The starting design was a 118-residue nanobody, modelled against a DUF3783 domain-containing protein from a Thermoplasmatota archaeon. It sat with its CDR3 laid along a target strand, between two helical surfaces.

Target sequence: MNPGILVYGYDKHDADLICESITQTLQKPIFVTSAVDNESETINSLIDQQHQNKFEEKNTKIIMFISIKNEEIQQILKVFPINVKRPIFCGLTKHNISWPFTDLQEHLLEEQSYWEQQKSTN

Starting nanobody: EVQLVESGGGLVQPGGSLRLSCTASGMTFDDYWMGWYRQAPGNQRELAATINNDGIIVYADSVKGRFTISRDKNTVYLQMNSLKPEDTAVYYCHLVVFTATGLIVEYWGQGTQVTVSS

Here is the predicted structure of the unmutated complex.
Amino acid sequence: MNPGILVYGYDKHDADLICESITQTLQKPIFVTSAVDNESETINSLIDQQHQNKFEEKNTKIIMFISIKNEEIQQILKVFPINVKRPIFCGLTKHNISWPFTDLQEHLLEEQSYWEQQKSTN
Amino acid sequence: EVQLVESGGGLVQPGGSLRLSCTASGMTFDDYWMGWYRQAPGNQRELAATINNDGIIVYADSVKGRFTISRDKNTVYLQMNSLKPEDTAVYYCHLVVFTATGLIVEYWGQGTQVTVSS
Repeated sequence: MNPGILVYGYDKHDADLICESITQTLQKPIFVTSAVDNESETINSLIDQQHQNKFEEKNTKIIMFISIKNEEIQQILKVFPINVKRPIFCGLTKHNISWPFTDLQEHLLEEQSYWEQQKSTN
Repeated sequence: EVQLVESGGGLVQPGGSLRLSCTASGMTFDDYWMGWYRQAPGNQRELAATINNDGIIVYADSVKGRFTISRDKNTVYLQMNSLKPEDTAVYYCHLVVFTATGLIVEYWGQGTQVTVSS
């Protein structure tokens, strides 16, 4: 599987900035897929890229890394564009590949809230 | 509650040694990378060394052979030998956790100063 990202909740301009940053960091091309207007599709189906990508501003922002090594992900996070709202970051797993995007979104929001509570306490 | 508790650092002469430690308190993790980034004045933060839950290690080229990262449970250690003035920086503990649902969570320490000066 080629390296790529699922990008959700950014308009076209910001999505392009994100893709440029990641491509520059990896020094190789990546594929890009979007769940906008296809939120009921499984992650596997979205990766298959049978749809035309649409980029639309949403309140919830998600970036999924696909076939990108964890050490490379660390570098991407470090240089992530500062003028773009930081998303919920996630990676493709053997389990979440079969989930509809709506299920992924729900799980990520719930888990992110848990972890944000842990960070805000001292 | 997850906290990174850092210790070590200080002033040392060229050729000297320091040992940094960082403990991830509050939870244990199955899939993670934990280690050290450093930032010298006027520069961007850069990787020094990191280790994952399986003991796989990545070093920056500038520290290979001089720095050794290791872990014991939820604590990582950075043994810094043969220190040079260019190693002068704030060293930040960094933890990245990859959860079972795929979520990626980052934690940063407050940083500890390492100064190498004659």

The structures were all computed, and the effect of each substitution was inferred from how a prediction rated the interface, with nothing measured. Numbering runs sequentially along each chain and follows no antibody scheme.

In CDR3, Gly102 and Ile104 paired backbone to backbone with the target's Gly91 and Phe89, and the Ile104 side chain lay against Phe65, Ile73, Phe89 and Cys90. On one flank, the target's Trp115 was surrounded by CDR1 and CDR3 side chains, and its Glu111 took hydrogen bonds from the binder's Thr99 and Thr101. On the other, the binder's Trp33, Tyr37, Val96 and Phe98 covered the target helix from Asn70 to Lys78. The binder's Glu106 formed a salt bridge with the target's Arg86.

The first variant, W33I with L103Y, scored above the starting design. In CDR1, Ile33 kept the tryptophan's packing on the target's Asn70 and Gln74 and added Glu71. In CDR3, Tyr103 retained the leucine's contacts with the target's Leu108, Glu111 and Trp115 while reaching Ile88 and Gln112. The binder's Asn52 and His94 also gained hydrogen bonds to Glu71 and Gln74, respectively. A smaller residue at 33 may have let the helix settle closer while the ring at 103 filled more space, but the contributions could not be separated. This variant became the incumbent.

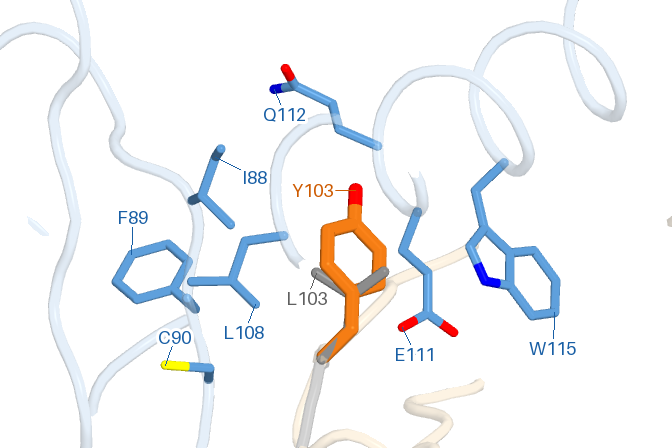
L103Y beside target residues including Ile88, Leu108, Gln112 and Trp115, with the old side chain gray, the new one orange and the target's residues blue. Throughout, dashed lines are the polar contacts of just the one model drawn; the description keeps to bonds found in a majority of the models.

T50N with A100N gave a poorer predicted binder than the incumbent. In CDR2, Asn50 hydrogen-bonded to the target's Gln74, which threonine had only grazed, while position 100 stayed at the fringe of the target's Thr93 and His95. Packing on Glu111 passed from the binder's Thr99 to Thr101. These small changes did not explain the decline.

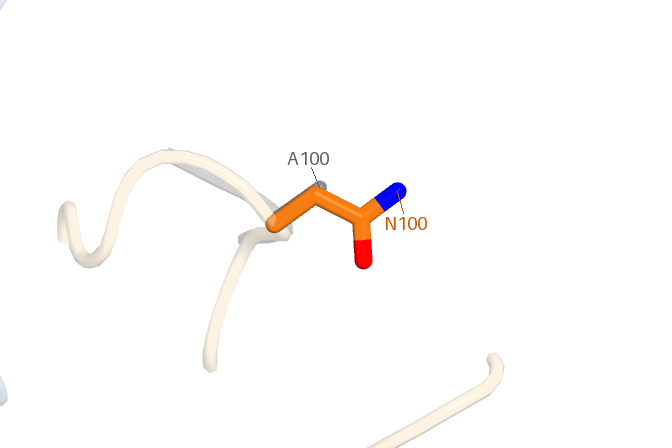
A100N, with no target residue near enough to be drawn.

The pairing of I33L and G102D scored far below the incumbent. Leu33 held only the target's Gln74, giving up Asn70 and Glu71. Asp102 kept the backbone pairing with Gly91 and added hydrogen bonds to the target's Asn96 and His107, but the pose shifted, and the binder's Glu1, Arg45 and Asn52 lost hydrogen bonds. A side chain where glycine had lain against the strand may have been hard to accommodate.

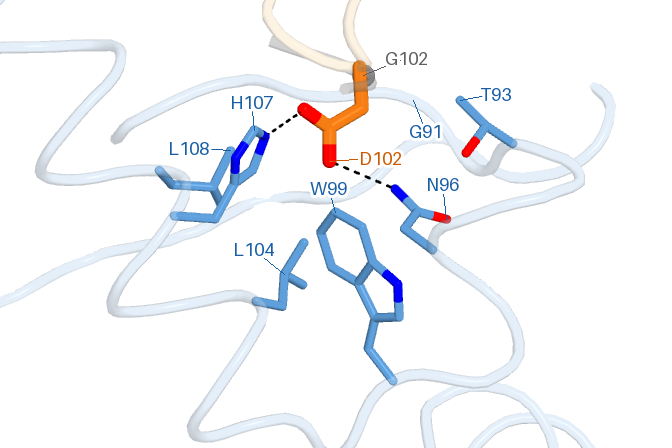
G102D among target residues including Gly91, Asn96, Trp99 and His107.

Combining I33L with Y103W was expected to reduce affinity. Here Leu33 kept all of isoleucine's partners, whereas Trp103 lost the target's Ile88. The binder's Phe29 and Thr99 also came away from the target's Trp115, suggesting that the larger ring had unsettled its neighbours, although the leucine could have contributed.

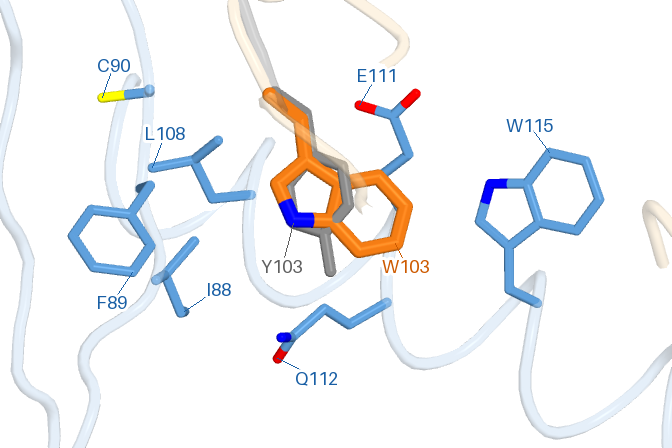
Y103W with the target's Ile88, Leu108, Glu111, Gln112 and Trp115.

The variant carrying I56L and G102P was a much poorer predicted binder. Leu56 in CDR2 packed on the target's Glu71, which isoleucine had scarcely reached, and Pro102 packed on Gly91 while keeping a backbone bond to it. The loop gained other backbone bonds, but the binder's Thr99 lost both its hydrogen bond and its packing with the target's Glu111. Proline restricts the backbone and plausibly distorted this part of CDR3.

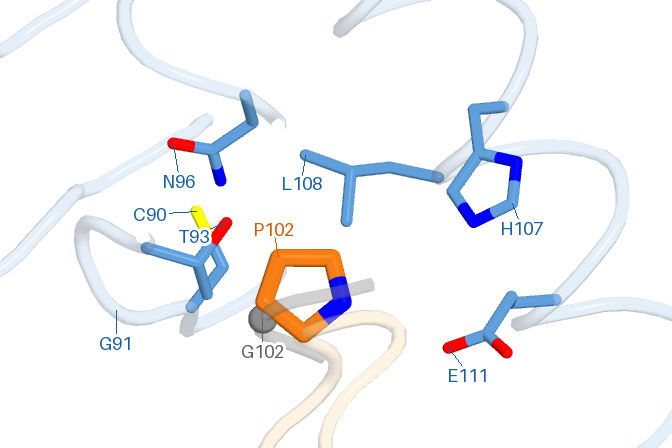
G102P near the target's Cys90, Gly91, His107 and Glu111.

With F98Y and T99I, the design scored below the incumbent. Tyr98 preserved the ring's packing on the target's Asn70 and Ile73 and added a hydrogen bond to the Asn70 backbone. Ile99 still touched Trp115 but, lacking a hydroxyl, could not bond to the target's Glu111. That loss seemed the likelier cost, though the binder's Tyr107 also left Trp115.

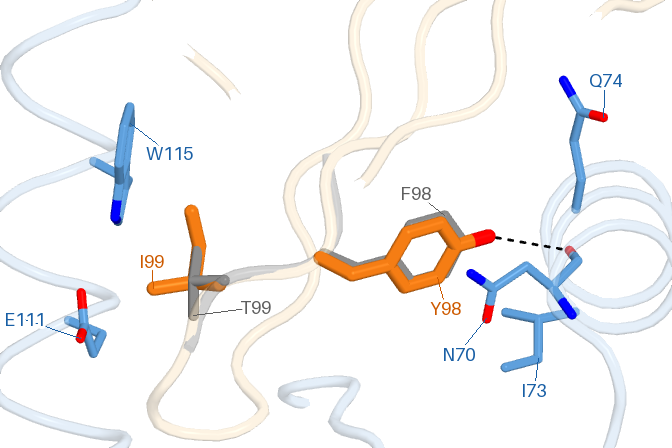
F98Y and T99I with the target's Asn70, Ile73, Glu111 and Trp115.

F98S together with T99H was expected to reduce affinity sharply. Ser98 was too short to replace the ring against the target's Asn70 and Ile73. His99 made only glancing contact with Thr93 and Glu111, losing threonine's hydrogen bond and its packing on Trp115. The loop thus appeared to loosen on both flanks at once.

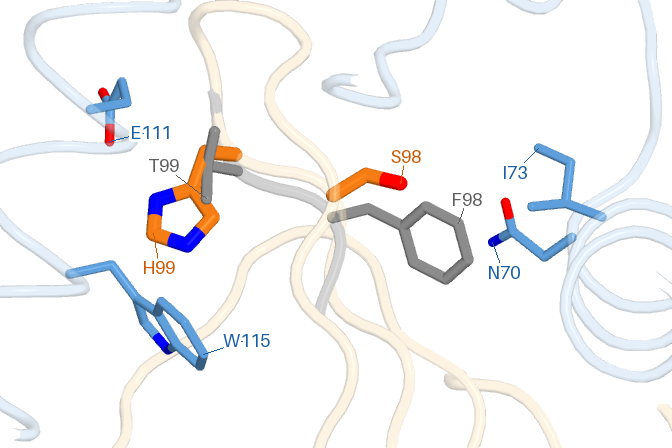
F98S and T99H alongside the target's Asn70, Ile73, Glu111 and Trp115.

Next came T99N with Y103W, a poorer predicted binder than the incumbent. Although polar, Asn99 did not reproduce the bond to the target's Glu111, so threonine's shape probably mattered along with its hydroxyl. Trp103 again missed Ile88, and the binder's Met27 and Phe29 both withdrew from the target's Trp115.

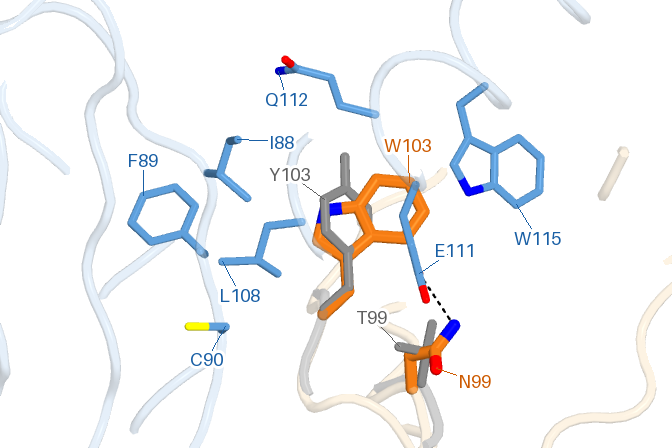
Y103W and T99N near the target's Ile88, Leu108, Glu111 and Trp115.

Y103W paired with Y107D scored about level with the incumbent, which was retained. Trp103 once more lacked the contact with the target's Ile88. Asp107, at the end of CDR3, traded tyrosine's packing on the target's Trp115 and Lys119 for a salt bridge to that lysine, and the binder's Val2 picked up Trp115. Either tryptophan cost little in itself, or these gains offset it.

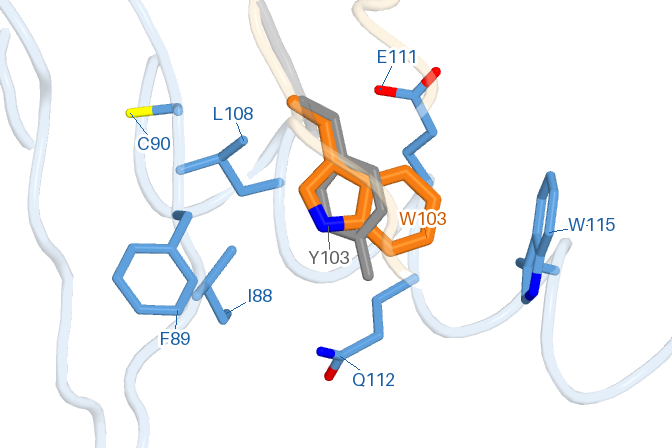
Y103W beside the target's Ile88, Leu108, Gln112 and Trp115.

Y103L with V105W was expected to leave affinity essentially unchanged, and neither substitution was kept. Returning to leucine surrendered the target's Ile88 and Gln112. Trp105, however, extended beyond valine's contact with Trp115 to the target's Gln112, Glu116 and Lys119. Packing gained at one position may have repaid packing lost at the other.

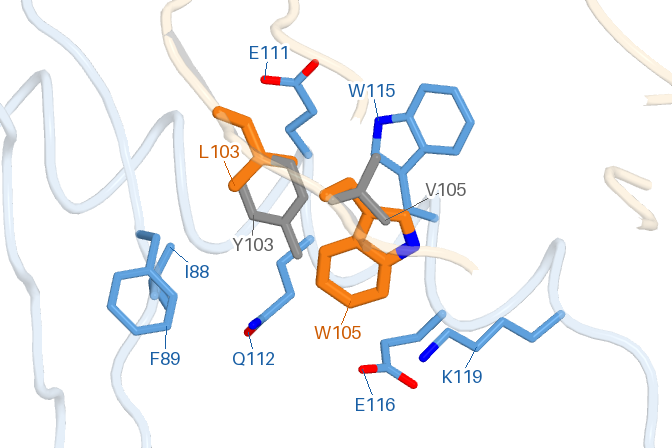
Y103L and V105W with target residues including Ile88, Gln112, Trp115, Glu116 and Lys119.

D31N with N52S produced a better predicted binder. In CDR1, Asn31 hydrogen-bonded to the target's Asn70 as aspartate had. In CDR2, Ser52 gave up the hydrogen bond to Glu71, and the binder's Ile56 now packed on that glutamate. Removing a negative charge near Glu71 may have helped, as may the room left by serine, but the contacts alone did not settle it. Both substitutions passed into the new incumbent.

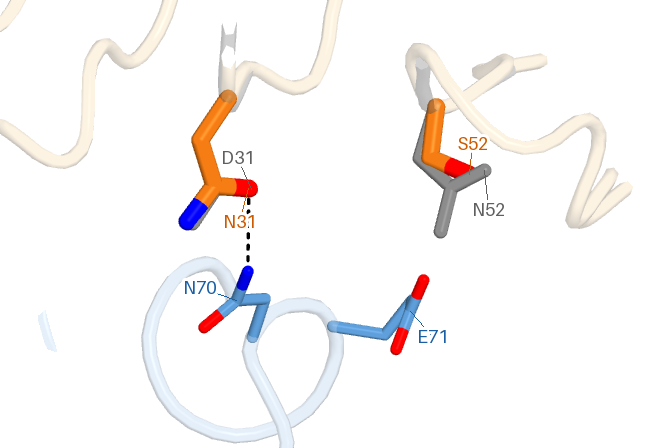
D31N and N52S with the target's Asn70 and Glu71.

The combination of V96R and E106K scored far below that design, and no reliable pose emerged. In the incumbent, the binder's Val96 lay just off the target's Gln74 and Leu77, while Glu106 packed on Leu77, bridged to Arg86 and made a backbone bond with Lys119. Adding positive charges near the target's Arg86 and Lys78, and removing the bridge's acidic partner, would plausibly be repulsive.

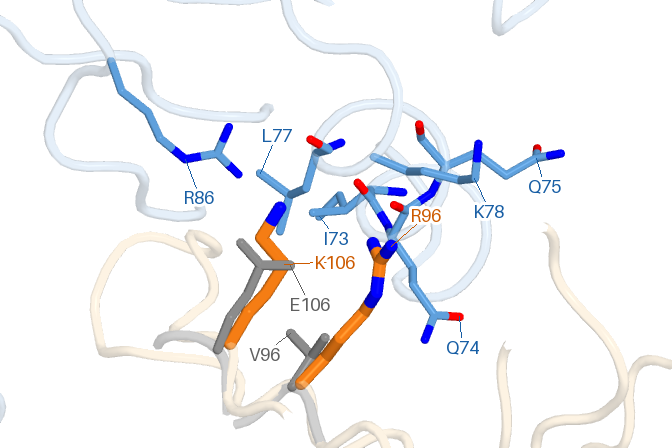
V96R and E106K laid onto the earlier design's pose, near the target's Gln74, Leu77, Lys78 and Arg86.

F98Y with T99Y was a far poorer predicted binder. Tyr98 again added its bond to the backbone of the target's Asn70, while Tyr99 kept Trp115 but lost Glu111. More distant contacts also went, including the binder's Ile56 on Glu71 and His94 with Gln74. Since F98Y had accompanied a smaller decline alongside isoleucine, the bulk at 99 was the main suspect, although the background had changed too.

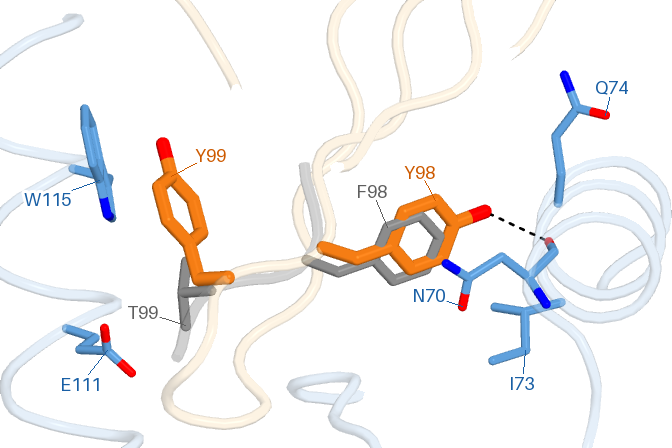
F98Y and T99Y with the target's Asn70, Ile73, Gln74, Glu111 and Trp115.

Introducing F98N and V105M was expected to reduce affinity. Asn98 hydrogen-bonded to the target's Asn70 but abandoned the ring's packing there and on Ile73, and Met105 found no partner beyond valine's Trp115. The binder's Val96 drew closer to the helix, while Met27 and Thr99 lost Trp115. A polar bond seemed a poor exchange for the aromatic surface.

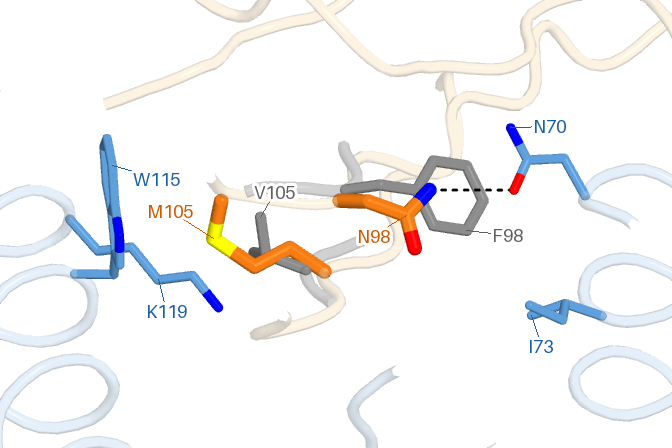
F98N and V105M near the target's Asn70, Ile73, Trp115 and Lys119.

The I56M and Y103T variant scored below the incumbent. Met56 packed on the target's Glu71 much as isoleucine had. Thr103 replaced tyrosine's broad packing with a hydrogen bond to Glu111, and the binder's Thr99 lost its own hold on that glutamate. The small side chain probably left the space beside the target's Leu108 and Trp115 underfilled.

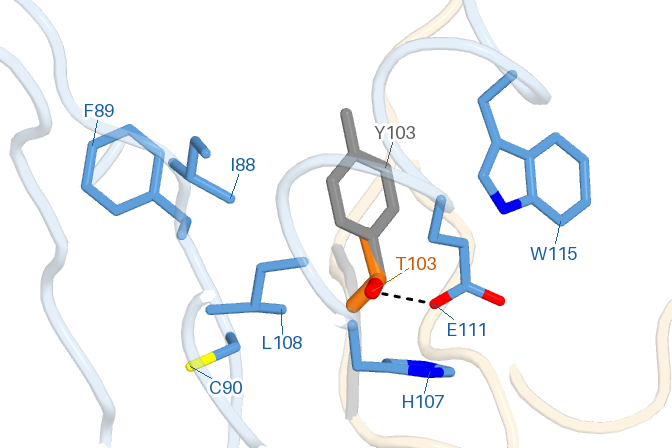
Y103T among the target's Ile88, Leu108, Glu111 and Trp115.

V96L with T101N was expected to enhance affinity. The longer Leu96 packed on the target's Gln74 and Leu77, which valine had only brushed, and the binder's Tyr37 gained a hydrogen bond to Gln74, although Glu106 left Leu77. Asn101 kept the contacts with the target's Asn96 and Trp99 but dropped threonine's bond to Glu111. Better filling at 96 was the more natural explanation, though it was not tested alone. This variant took over as incumbent.

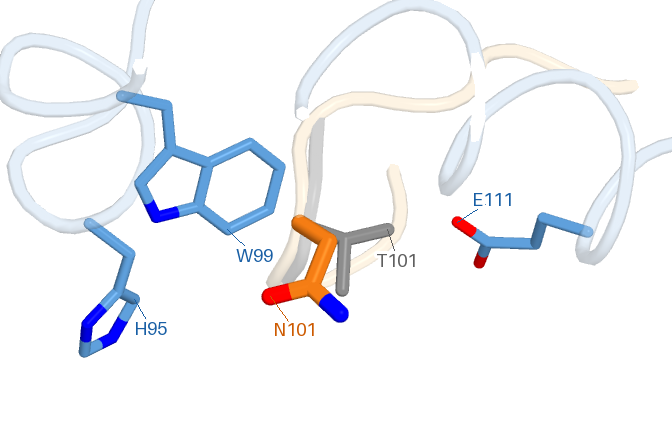
T101N beside the target's His95, Trp99 and Glu111.

I33G with T99I scored far below the new incumbent. Gly33 had no side chain to cover the target's Asn70, Glu71 and Gln74. Ile99 packed on Glu111 and Trp115 without threonine's hydrogen bond, and a new bond from the binder's Asn101 to Glu111 apparently did not compensate. The binder's Asn31 also lost Asn70, and Ile104 lost Ile73, consistent with poorer seating on that helix.

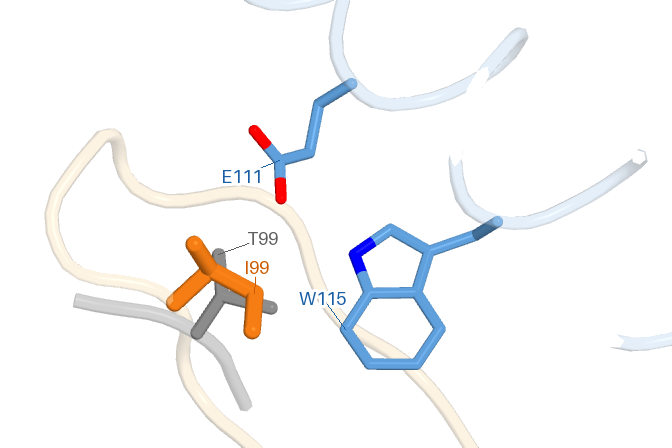
T99I with the target's Glu111 and Trp115.

The best design overall therefore carried D31N, W33I, N52S, V96L, T101N and L103Y. It was a far better predicted binder than the starting nanobody, with a confidently modelled interface.

Final nanobody: EVQLVESGGGLVQPGGSLRLSCTASGMTFDNYIMGWYRQAPGNQRELAATISNDGIIVYADSVKGRFTISRDKNTVYLQMNSLKPEDTAVYYCHLLVFTANGYIVEYWGQGTQVTVSS

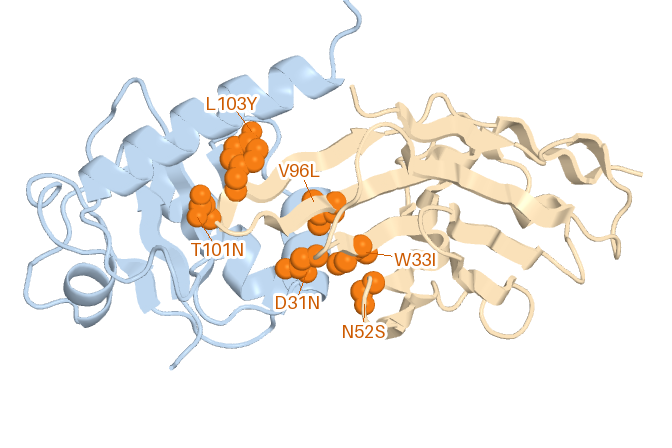
The whole final complex, with the target pale blue, the binder pale orange and the side chains that differ from the start shown as orange spheres.

Taken together, the predictions favored a CDR3 paired with the target's Phe89 and Gly91, with glycine at binder position 102. Ile104 occupied the adjacent hydrophobic patch, though it was never varied. Toward the target's Glu111 and Trp115, they favored threonine at 99, since every variant replacing it scored lower, and a large side chain at 103, best represented by tyrosine. Positions 105 and 107 appeared more tolerant. Along the target helix from Asn70 to Leu77, they favored isoleucine at 33, leucine at 96 and an aromatic ring at 98, with Asn31 and Ser52 at the edge and an acidic residue at 106 facing the target's Arg86.

The changes to avoid, with the caveat that all were tested in pairs, were aspartate or proline at 102, positive charges at 96 and 106, and small residues at 33, 98 or 103. In these models, a new hydrogen bond seldom made up for lost packing or a disturbed loop.